# Reviewing nanobody designs against a phage tail fiber protein

The target is a phage tail fiber protein from Nocardiaceae, possibly a single domain of it: MAIATTGLKNTMCDAYKGAGTWLSLHTSSPGSTGANEATGGSPAYARKQTTWGTSSGGAVTGTSVTFDVAAGTYTHWGLWTASSGGTYLDGGALSASQSPGAQSQIVAPITYTQT

The starting nanobody: QVQLQESGGGLVQPGGSLRLSCAASGRTDNIIFMSWFRQAPGKEREFVAVAVWPTGKPFYADSVQGRFTVSRDDAKNTVYLQMNSLKPEDTAVYYCAILKSLGDGSYEYYWGQGTQVTVSA

The predicted pose of the binder on its target:
Amino acid sequence: MAIATTGLKNTMCDAYKGAGTWLSLHTSSPGSTGANEATGGSPAYARKQTTWGTSSGGAVTGTSVTFDVAAGTYTHWGLWTASSGGTYLDGGALSASQSPGAQSQIVAPITYTQT
Amino acid sequence: QVQLQESGGGLVQPGGSLRLSCAASGRTDNIIFMSWFRQAPGKEREFVAVAVWPTGKPFYADSVQGRFTVSRDDAKNTVYLQMNSLKPEDTAVYYCAILKSLGDGSYEYYWGQGTQVTVSA
Repeated sequence: MAIATTGLKNTMCDAYKGAGTWLSLHTSSPGSTGANEATGGSPAYARKQTTWGTSSGGAVTGTSVTFDVAAGTYTHWGLWTASSGGTYLDGGALSASQSPGAQSQIVAPITYTQT
Repeated sequence: QVQLQESGGGLVQPGGSLRLSCAASGRTDNIIFMSWFRQAPGKEREFVAVAVWPTGKPFYADSVQGRFTVSRDDAKNTVYLQMNSLKPEDTAVYYCAILKSLGDGSYEYYWGQGTQVTVSA
């Protein structure tokens, strides 16, 4: 059964944004469990909470979040139900790997598109 | 890859209750959530409720908030929709749907065949 209308696509985006709001960074693929989450740093790495915008055109975008990270390579993002622990919901590659040589900040927007 | 089996629909009088079930089988890895949608004749399919798999807070459409409750049995990969205080406007085919992440930023929805709920005096 195909999703044929923008209205239904937007409704499904609304369901997605109800699932979780906590974003994470990962040093390699999170797999199916949320593996390889970033750690360390001063200030310490922590998940950051996005605020989802309005679903429109079959997509929804969360507000950009800013992560504090130690030196390292960060390649993926994750989505979770909680600021710590919780359930790993989704993830994907960043648009480009980020490889700061020292403690830094990484800004990450997130968009869900219903196809 | 994922098969969804809905059950529990039927005819009920206004003010009555029904409990729908949706059992998932097959490739159930990477499920983001399982949700309920409904479609009345001549209308677009609309969101009803979502259960985040396997944990998380449920979310409901405004039109059913306070009357419908979603729950799950993780051992059976089954989600339930308890529908109380039913109204004629709840008459629809109710569909279970699963959202799976494909791991590359893309997603697939899997849909059940639907179960009819009719609320009529």

The site spans a helical face of the target around Met12, Ala15 and Tyr16, strand residues including Asp90 and Tyr112, and nearby loops. At the start, the nanobody's framework and Phe33 cover the helical face, CDR2 reaches target Ala19 and Thr87, and CDR3 meets the strands.

Numbering is sequential along each chain rather than by an antibody scheme. All structures and outcomes here are computed predictions, and none comes from an assay.

## 1. L99I and S101D

This mutant is predicted to bind far worse than the start. In the starting design, CDR3 Leu99 rests against target Tyr112 and Ser101 hydrogen-bonds to target Asp90. The mutant has no reliable pose. Repulsion between neighboring carboxylates is a plausible cause, though the branched isoleucine may also fit poorly.

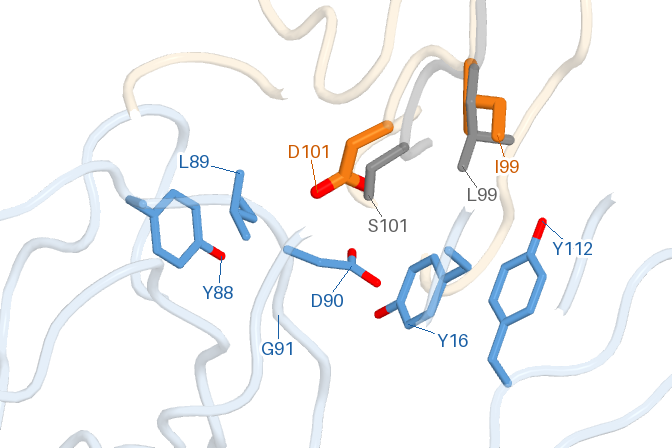
L99I and S101D are overlaid on the earlier pose near target Asp90 and Tyr112, with old side chains gray, new ones orange and target residues blue. Throughout, dashed lines are the polar contacts of just the one model drawn; only those that persist from model to model count as bonds in the text.

## 2. Y107F and Y109M

Predicted binding is weaker. Tyr107 normally hydrogen-bonds to target Asp90 and lies against target Tyr112, while Tyr109 touches target Ile3, Met12 and Gln114. The swaps remove one tyrosine's hydroxyl and the other's ring. Either loss could matter, and the mutant cannot be placed with confidence.

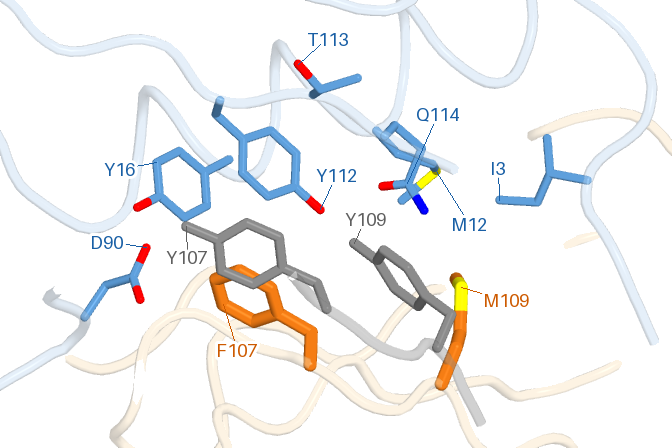
Y107F and Y109M appear with target Ile3, Met12, Asp90, Tyr112 and Gln114.

## 3. D29S

The swap is predicted to be harmless, with no real gain. Neither side chain at this CDR1 position makes a lasting target contact, which probably explains the indifference. Framework Trp111 loses touch with target Met1. The start remains the running best.

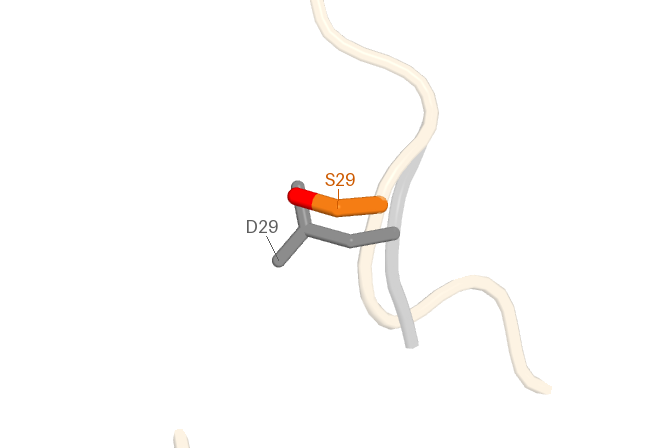
D29S is shown with no target residue close enough to draw.

## 4. F59L

Predicted affinity is higher. In CDR2, Phe59 only grazes target Asp14 and Gly18, whereas leucine settles against target Asp14 and Ala15. The smaller, more flexible side chain seems to fit the helix better in this setting. This mutant becomes the running best.

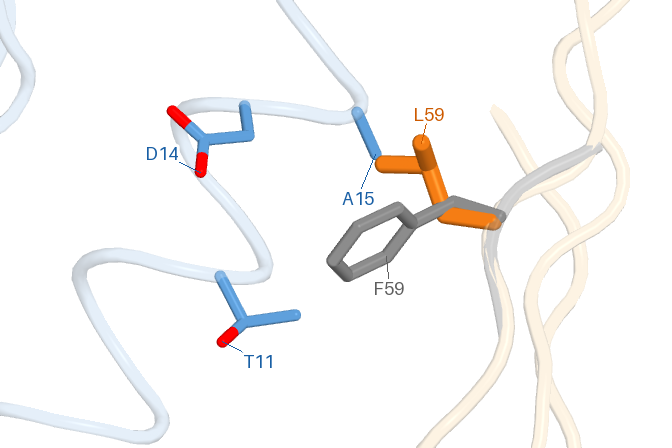
F59L is shown by target Thr11, Asp14 and Ala15, with the old binder laid onto the new pose.

## 5. S101E and G103A

Together these swaps are predicted to be very harmful. Ser101 loses the hydroxyl it offers target Asp90, and Gly103, which skims target Gly91 and Gly92, gains a methyl group. No dependable pose emerges. Charge repulsion is again a suspect, as is crowding of the loop.

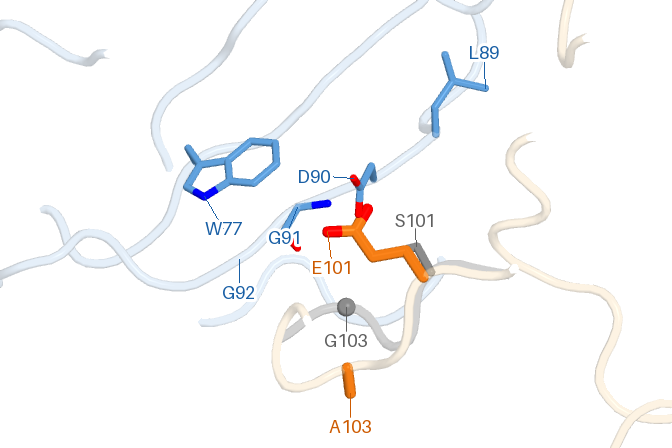
S101E and G103A are overlaid on the earlier pose near target Asp90, Gly91 and Gly92.

## 6. G103R and Y107I

Predicted binding is much weaker. Isoleucine cannot reproduce Tyr107's hydrogen bond to target Asp90, and arginine adds bulk where Gly103 passes the target's strand. With the pose uncertain, the damage cannot be assigned to either swap.

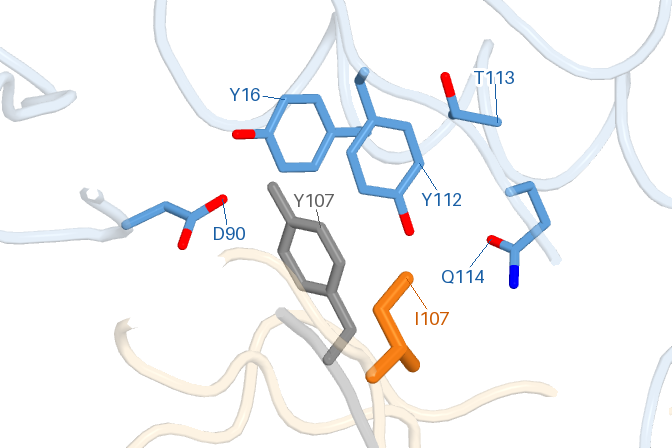
Y107I appears with target Tyr16, Asp90 and Tyr112.

## 7. N30G and L99M

This pair is predicted to be helpful and joins the running best. Asn30 leans on target Ser32, while Gly30 makes a backbone hydrogen bond with it. Met99 keeps leucine's contact with target Tyr112. Elsewhere, Asp29 reaches target Thr33, Leu59 reaches target Thr11, and Gly103 bonds to target Gly31 through the backbone. A closer approach to this target loop may explain the gain, though neither swap is tested alone.

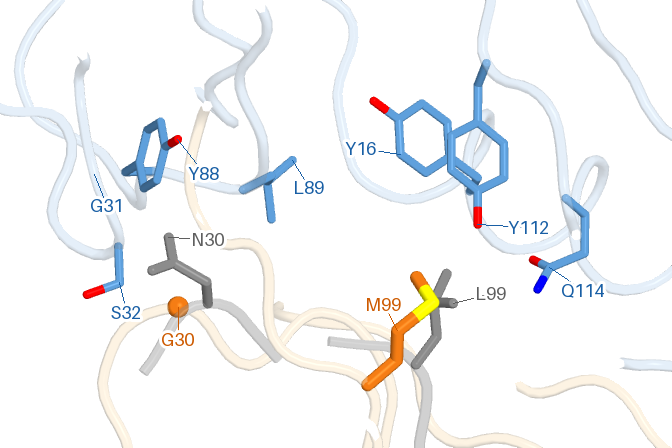
N30G and L99M are shown with target Gly31, Ser32 and Tyr112.

## 8. D104L and G105T

The mutant is predicted to bind far worse. Leu104 touches target Pro30 and Gly92 and bonds to the backbone of target Gly91, where Asp104 only brushes the strand. Thr105 keeps glycine's backbone bond to target Gly91 and adds contact with target Trp77. However, CDR1 loses contacts with target Ser32, Thr33 and Asp90, suggesting that a bulkier CDR3 tip disturbs its neighbor.

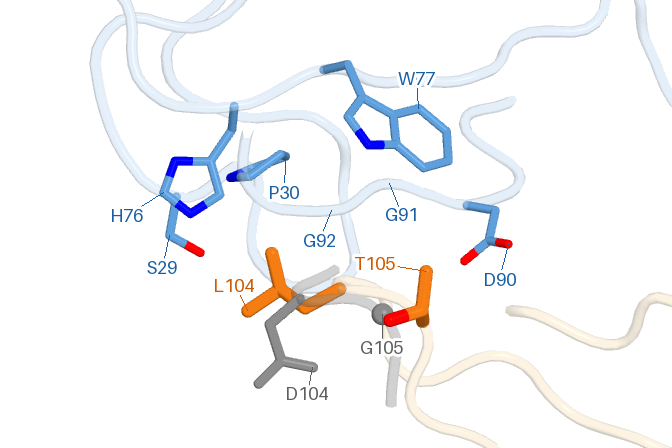
D104L and G105T appear with target Pro30, Trp77, Gly91 and Gly92.

## 9. L102Y and D104Y

Predicted affinity is much lower. Both original residues sit at the fringe of the interface. Tyr102 finds no stable partner, and Tyr104 bonds to target Gly91 only through its backbone. CDR1 lets go of target Ser32 and Thr33, and Ser101 sits less snugly against target Asp90. The rings seem to add bulk without finding a pocket.

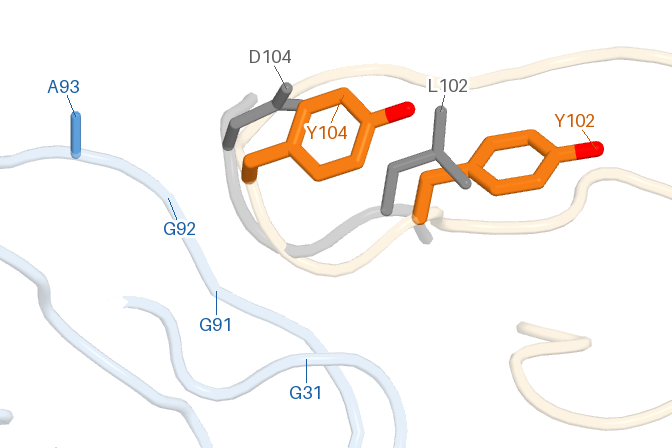
L102Y and D104Y are shown near target Gly31, Gly91, Gly92 and Ala93.

## 10. P54R and L102T

Predicted binding is essentially unchanged, so neither swap is kept. Arg54 gives up proline's contact with target Thr81, and Thr102 stays clear of the target. Val50 gains target Ala15 and Thr55 picks up target Thr81, perhaps offsetting the lost backbone bonds to target Gly31 and Ser32.

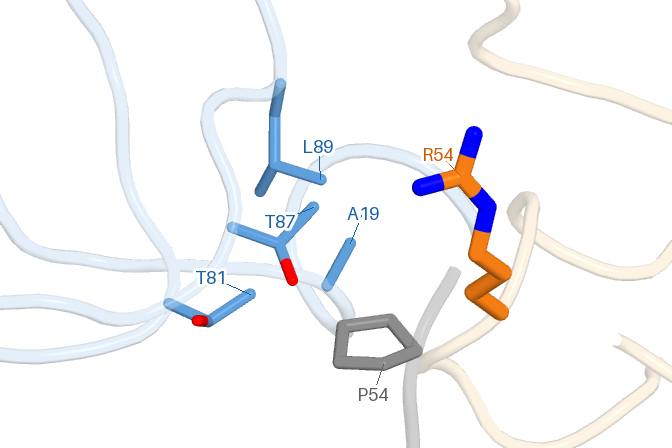
P54R appears with target Ala19, Thr81, Thr87 and Leu89.

## 11. V52M and S101H

The combination is predicted to be harmful. Met52 reaches target Tyr16 and Ala19 instead of valine's partner, target Ala15. His101 retains a hydrogen bond to target Asp90 and adds another to the backbone of target Gly91. Yet the pose moves and CDR1 loses target Ser32 and Thr33, so the larger side chains may be displacing the nanobody.

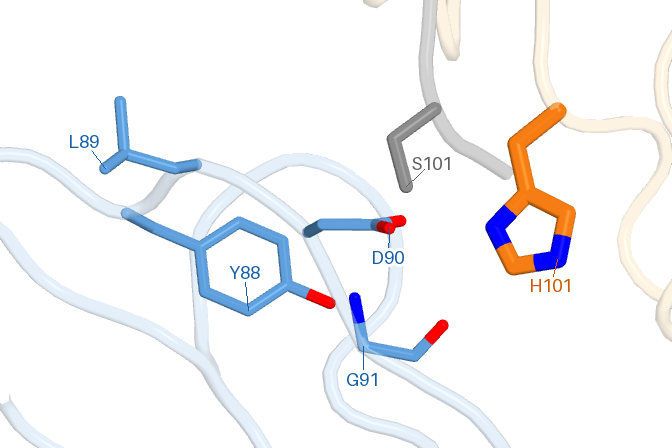
S101H is shown with target Leu89, Asp90 and Gly91.

## 12. I32M and P54F

Predicted affinity stays about level, and the running best stands. Met32 keeps isoleucine's contacts with target Tyr16 and Asp90 while trading target Leu89 for Tyr112, apparently a similar hydrophobic fit. Phe54 gives up target Thr81 without finding a replacement.

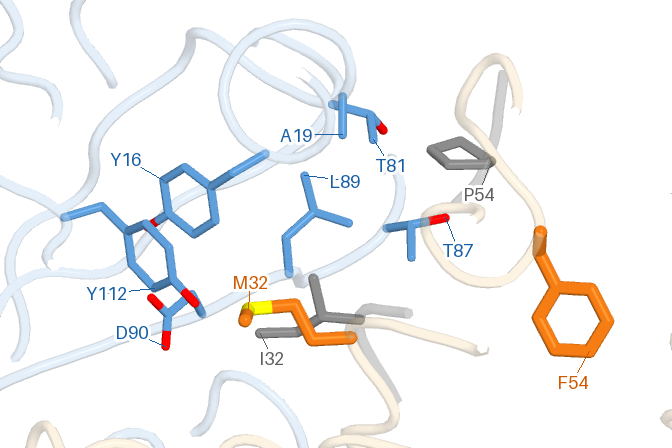
I32M and P54F appear with target Tyr16, Thr81, Leu89, Asp90 and Tyr112.

## 13. L59F and G103S

This mutant is predicted to bind much worse. The restored Phe59 touches target Asp14 and Ala15 but misses Thr11. Ser103 loses glycine's backbone bonds with target Gly31 and Gly92, the pose changes, and CDR1 leaves target Ser32 and Thr33. Position 103 may lack room for a side chain, although the reversal at 59 could contribute.

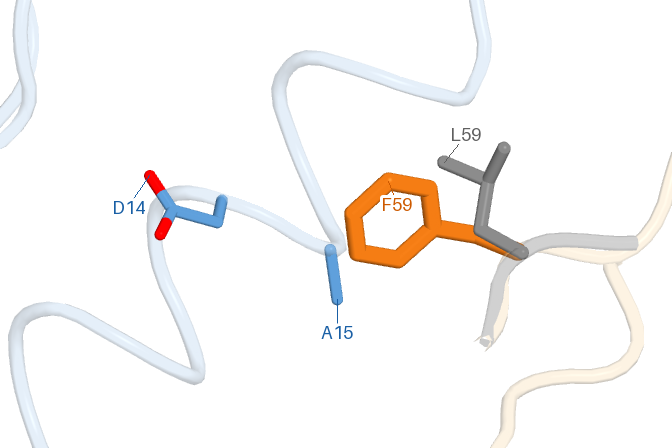
L59F is shown by target Asp14 and Ala15, with the old binder laid onto the new pose.

## 14. P54L and G105H

Predicted binding is far weaker. Leu54 touches target Thr87 instead of Thr81. His105 meets target Trp77 but forfeits glycine's backbone bond to target Gly91, and the backbone bonds to target Gly31 and Ser32 also disappear. As with Thr105, reaching the tryptophan brings no net benefit, hinting that the loop needs glycine's flexibility.

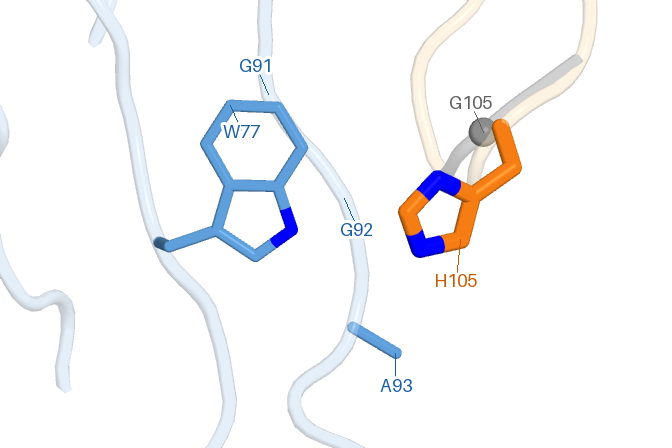
G105H appears with target Trp77, Gly91, Gly92 and Ala93.

## 15. V52P and L59F

The pair is predicted to bind better and becomes the running best. Pro52 keeps valine's contact with target Ala15 and adds target Ala19. Phe59 now covers target Thr11, Asp14 and Ala15, as leucine does, and Val50 also reaches target Ala15. Proline may shape CDR2 to suit the ring, so the preference at 59 appears to depend on its neighbors. This also points toward G103S as the problem in mutant 13.

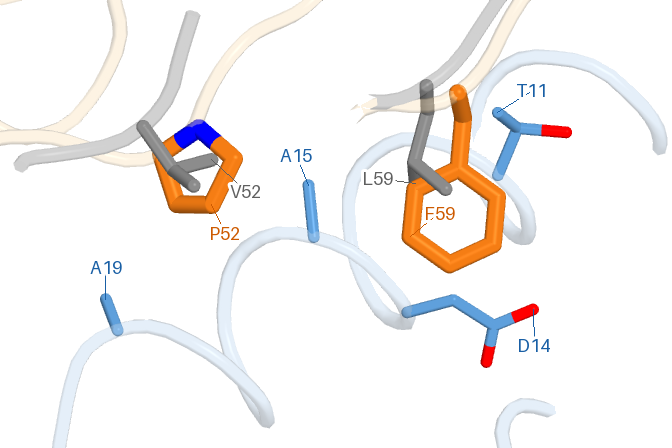
V52P and L59F are shown with target Thr11, Asp14, Ala15 and Ala19.

## 16. F33H and P54S

These swaps are predicted to be very harmful. His33 keeps phenylalanine's contacts with target Met12 and Ala15 but loses Tyr16. Ser54 leaves target Thr87 and hydrogen-bonds to the backbone of target Gly18 and Ala19, while links to target Gly31, Ser32 and Thr33 vanish. A polar ring at 33 probably suits this hydrophobic patch poorly, though Ser54 may share the blame.

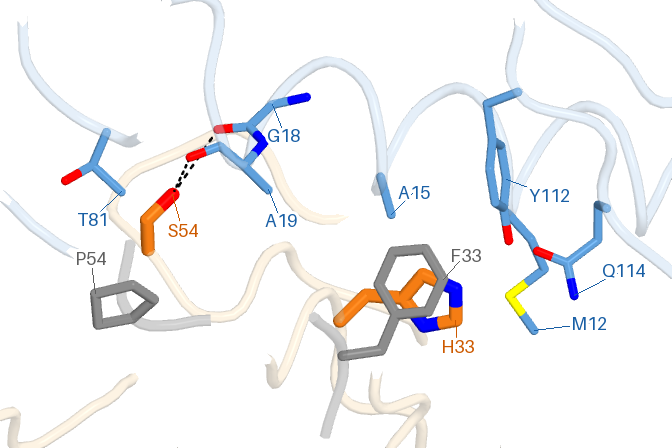
F33H and P54S appear with target Met12, Ala15, Gly18 and Ala19.

## 17. G30T and Y109V

Predicted affinity is lower. Thr30 replaces glycine's backbone bond to target Ser32 with contacts to target Ser32, Tyr88 and Leu89. Val109 loses tyrosine's contact with target Met1, presumably being too short, and Phe33 loses target Tyr16. New framework contacts with target Thr11 and Met12 apparently do not compensate.

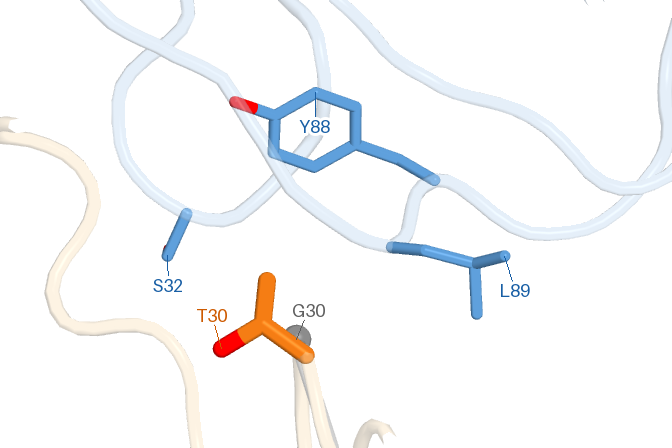
G30T is shown with target Ser32, Tyr88 and Leu89.

## 18. P54Y and L102I

Predicted binding is stronger, and both swaps enter the running best. Tyr54 keeps proline's contact with target Thr87 and extends to target Leu89. Ile102 has no persistent contact, where leucine only skims the target. Framework Phe37 and Phe47 gain target Met12, while CDR1 releases target Ser32 and Thr33. Tyrosine is the more visible contributor, but it is not isolated, and Phe54 brings no gain in mutant 12.

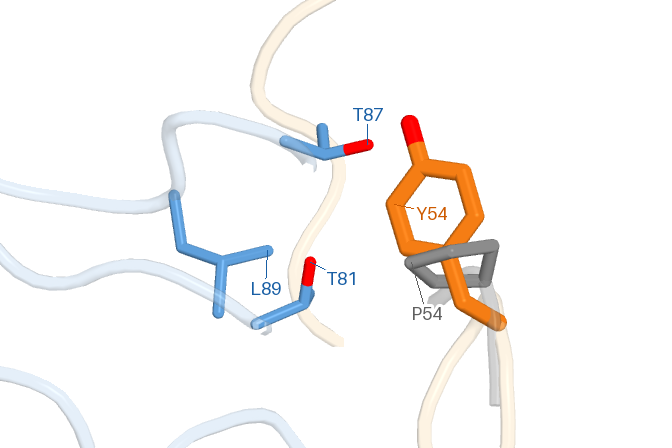
P54Y appears with target Thr81, Thr87 and Leu89.

## 19. M99Y and D104H

The mutant is predicted to bind far worse. Tyr99 abandons methionine's partner, target Tyr112, to touch target Gln114 and hydrogen-bond to target Thr115. His104 loses even aspartate's glancing contact. Ile32 also loses target Leu89 and Phe33 loses target Ala15, suggesting that added bulk loosens the hydrophobic center.

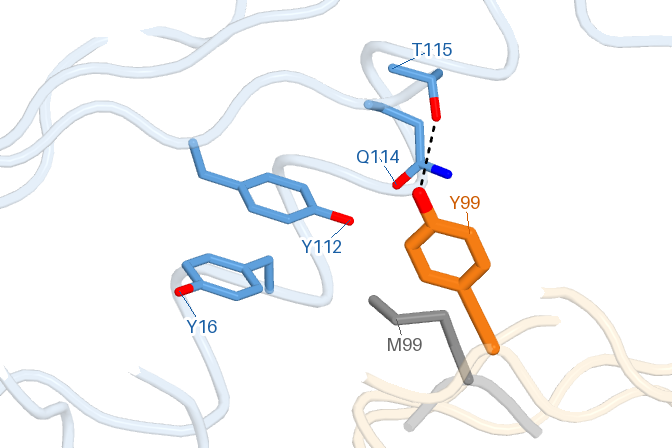
M99Y is shown with target Tyr16, Tyr112, Gln114 and Thr115.

## The overall best design

Mutant 18 is the best design, with a confidently modelled interface and predicted binding far stronger than the start's. It carries N30G, V52P, P54Y, L99M and L102I, with position 59 back at phenylalanine.

Its sequence: QVQLQESGGGLVQPGGSLRLSCAASGRTDGIIFMSWFRQAPGKEREFVAVAPWYTGKPFYADSVQGRFTVSRDDAKNTVYLQMNSLKPEDTAVYYCAIMKSIGDGSYEYYWGQGTQVTVSA

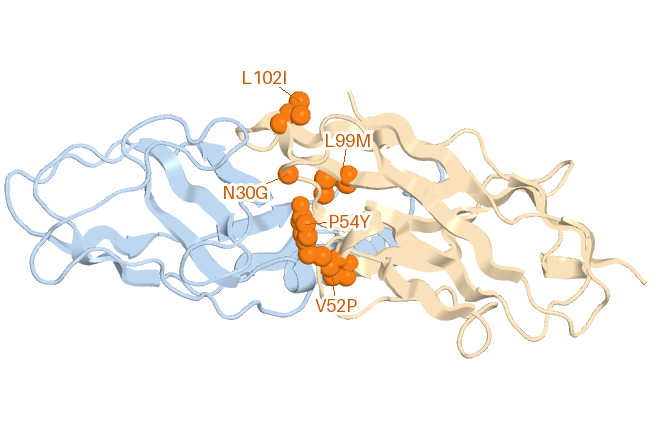
The final complex shows the target in pale blue, the nanobody in pale orange and side chains that differ from the start as orange spheres.

## What this target wants

The predictions favor a hydrophobic cover over the target's helical face, from Leu8 to Ala19. Nanobody Phe33, Phe37, Phe47, Val50 and a compact Pro52 supply it, with phenylalanine or leucine at 59 depending on context. Tyr54 extends the cover to target Thr87 and Leu89. Aliphatic side chains suit position 32, against target Tyr16 and Asp90, and position 99, where methionine or leucine meets target Tyr112.

Target Asp90 appears to want neutral hydroxyl donors, provided by Ser101 and Tyr107. Tyr109 is also worth keeping, as it reaches target Ile3 and hydrogen-bonds to target Gln114. At the CDR3 tip, the predictions favor retaining Gly103, Asp104 and Gly105, since every mutant altering them is predicted to bind far worse. Positions 29 and 102 look more tolerant.

The predictions argue against acids at 101, a polar ring at 33, tyrosine at 99, a short side chain at 109 and bulk at 103 to 105. Each of these warnings rests on paired swaps, so the individual effects remain inferred.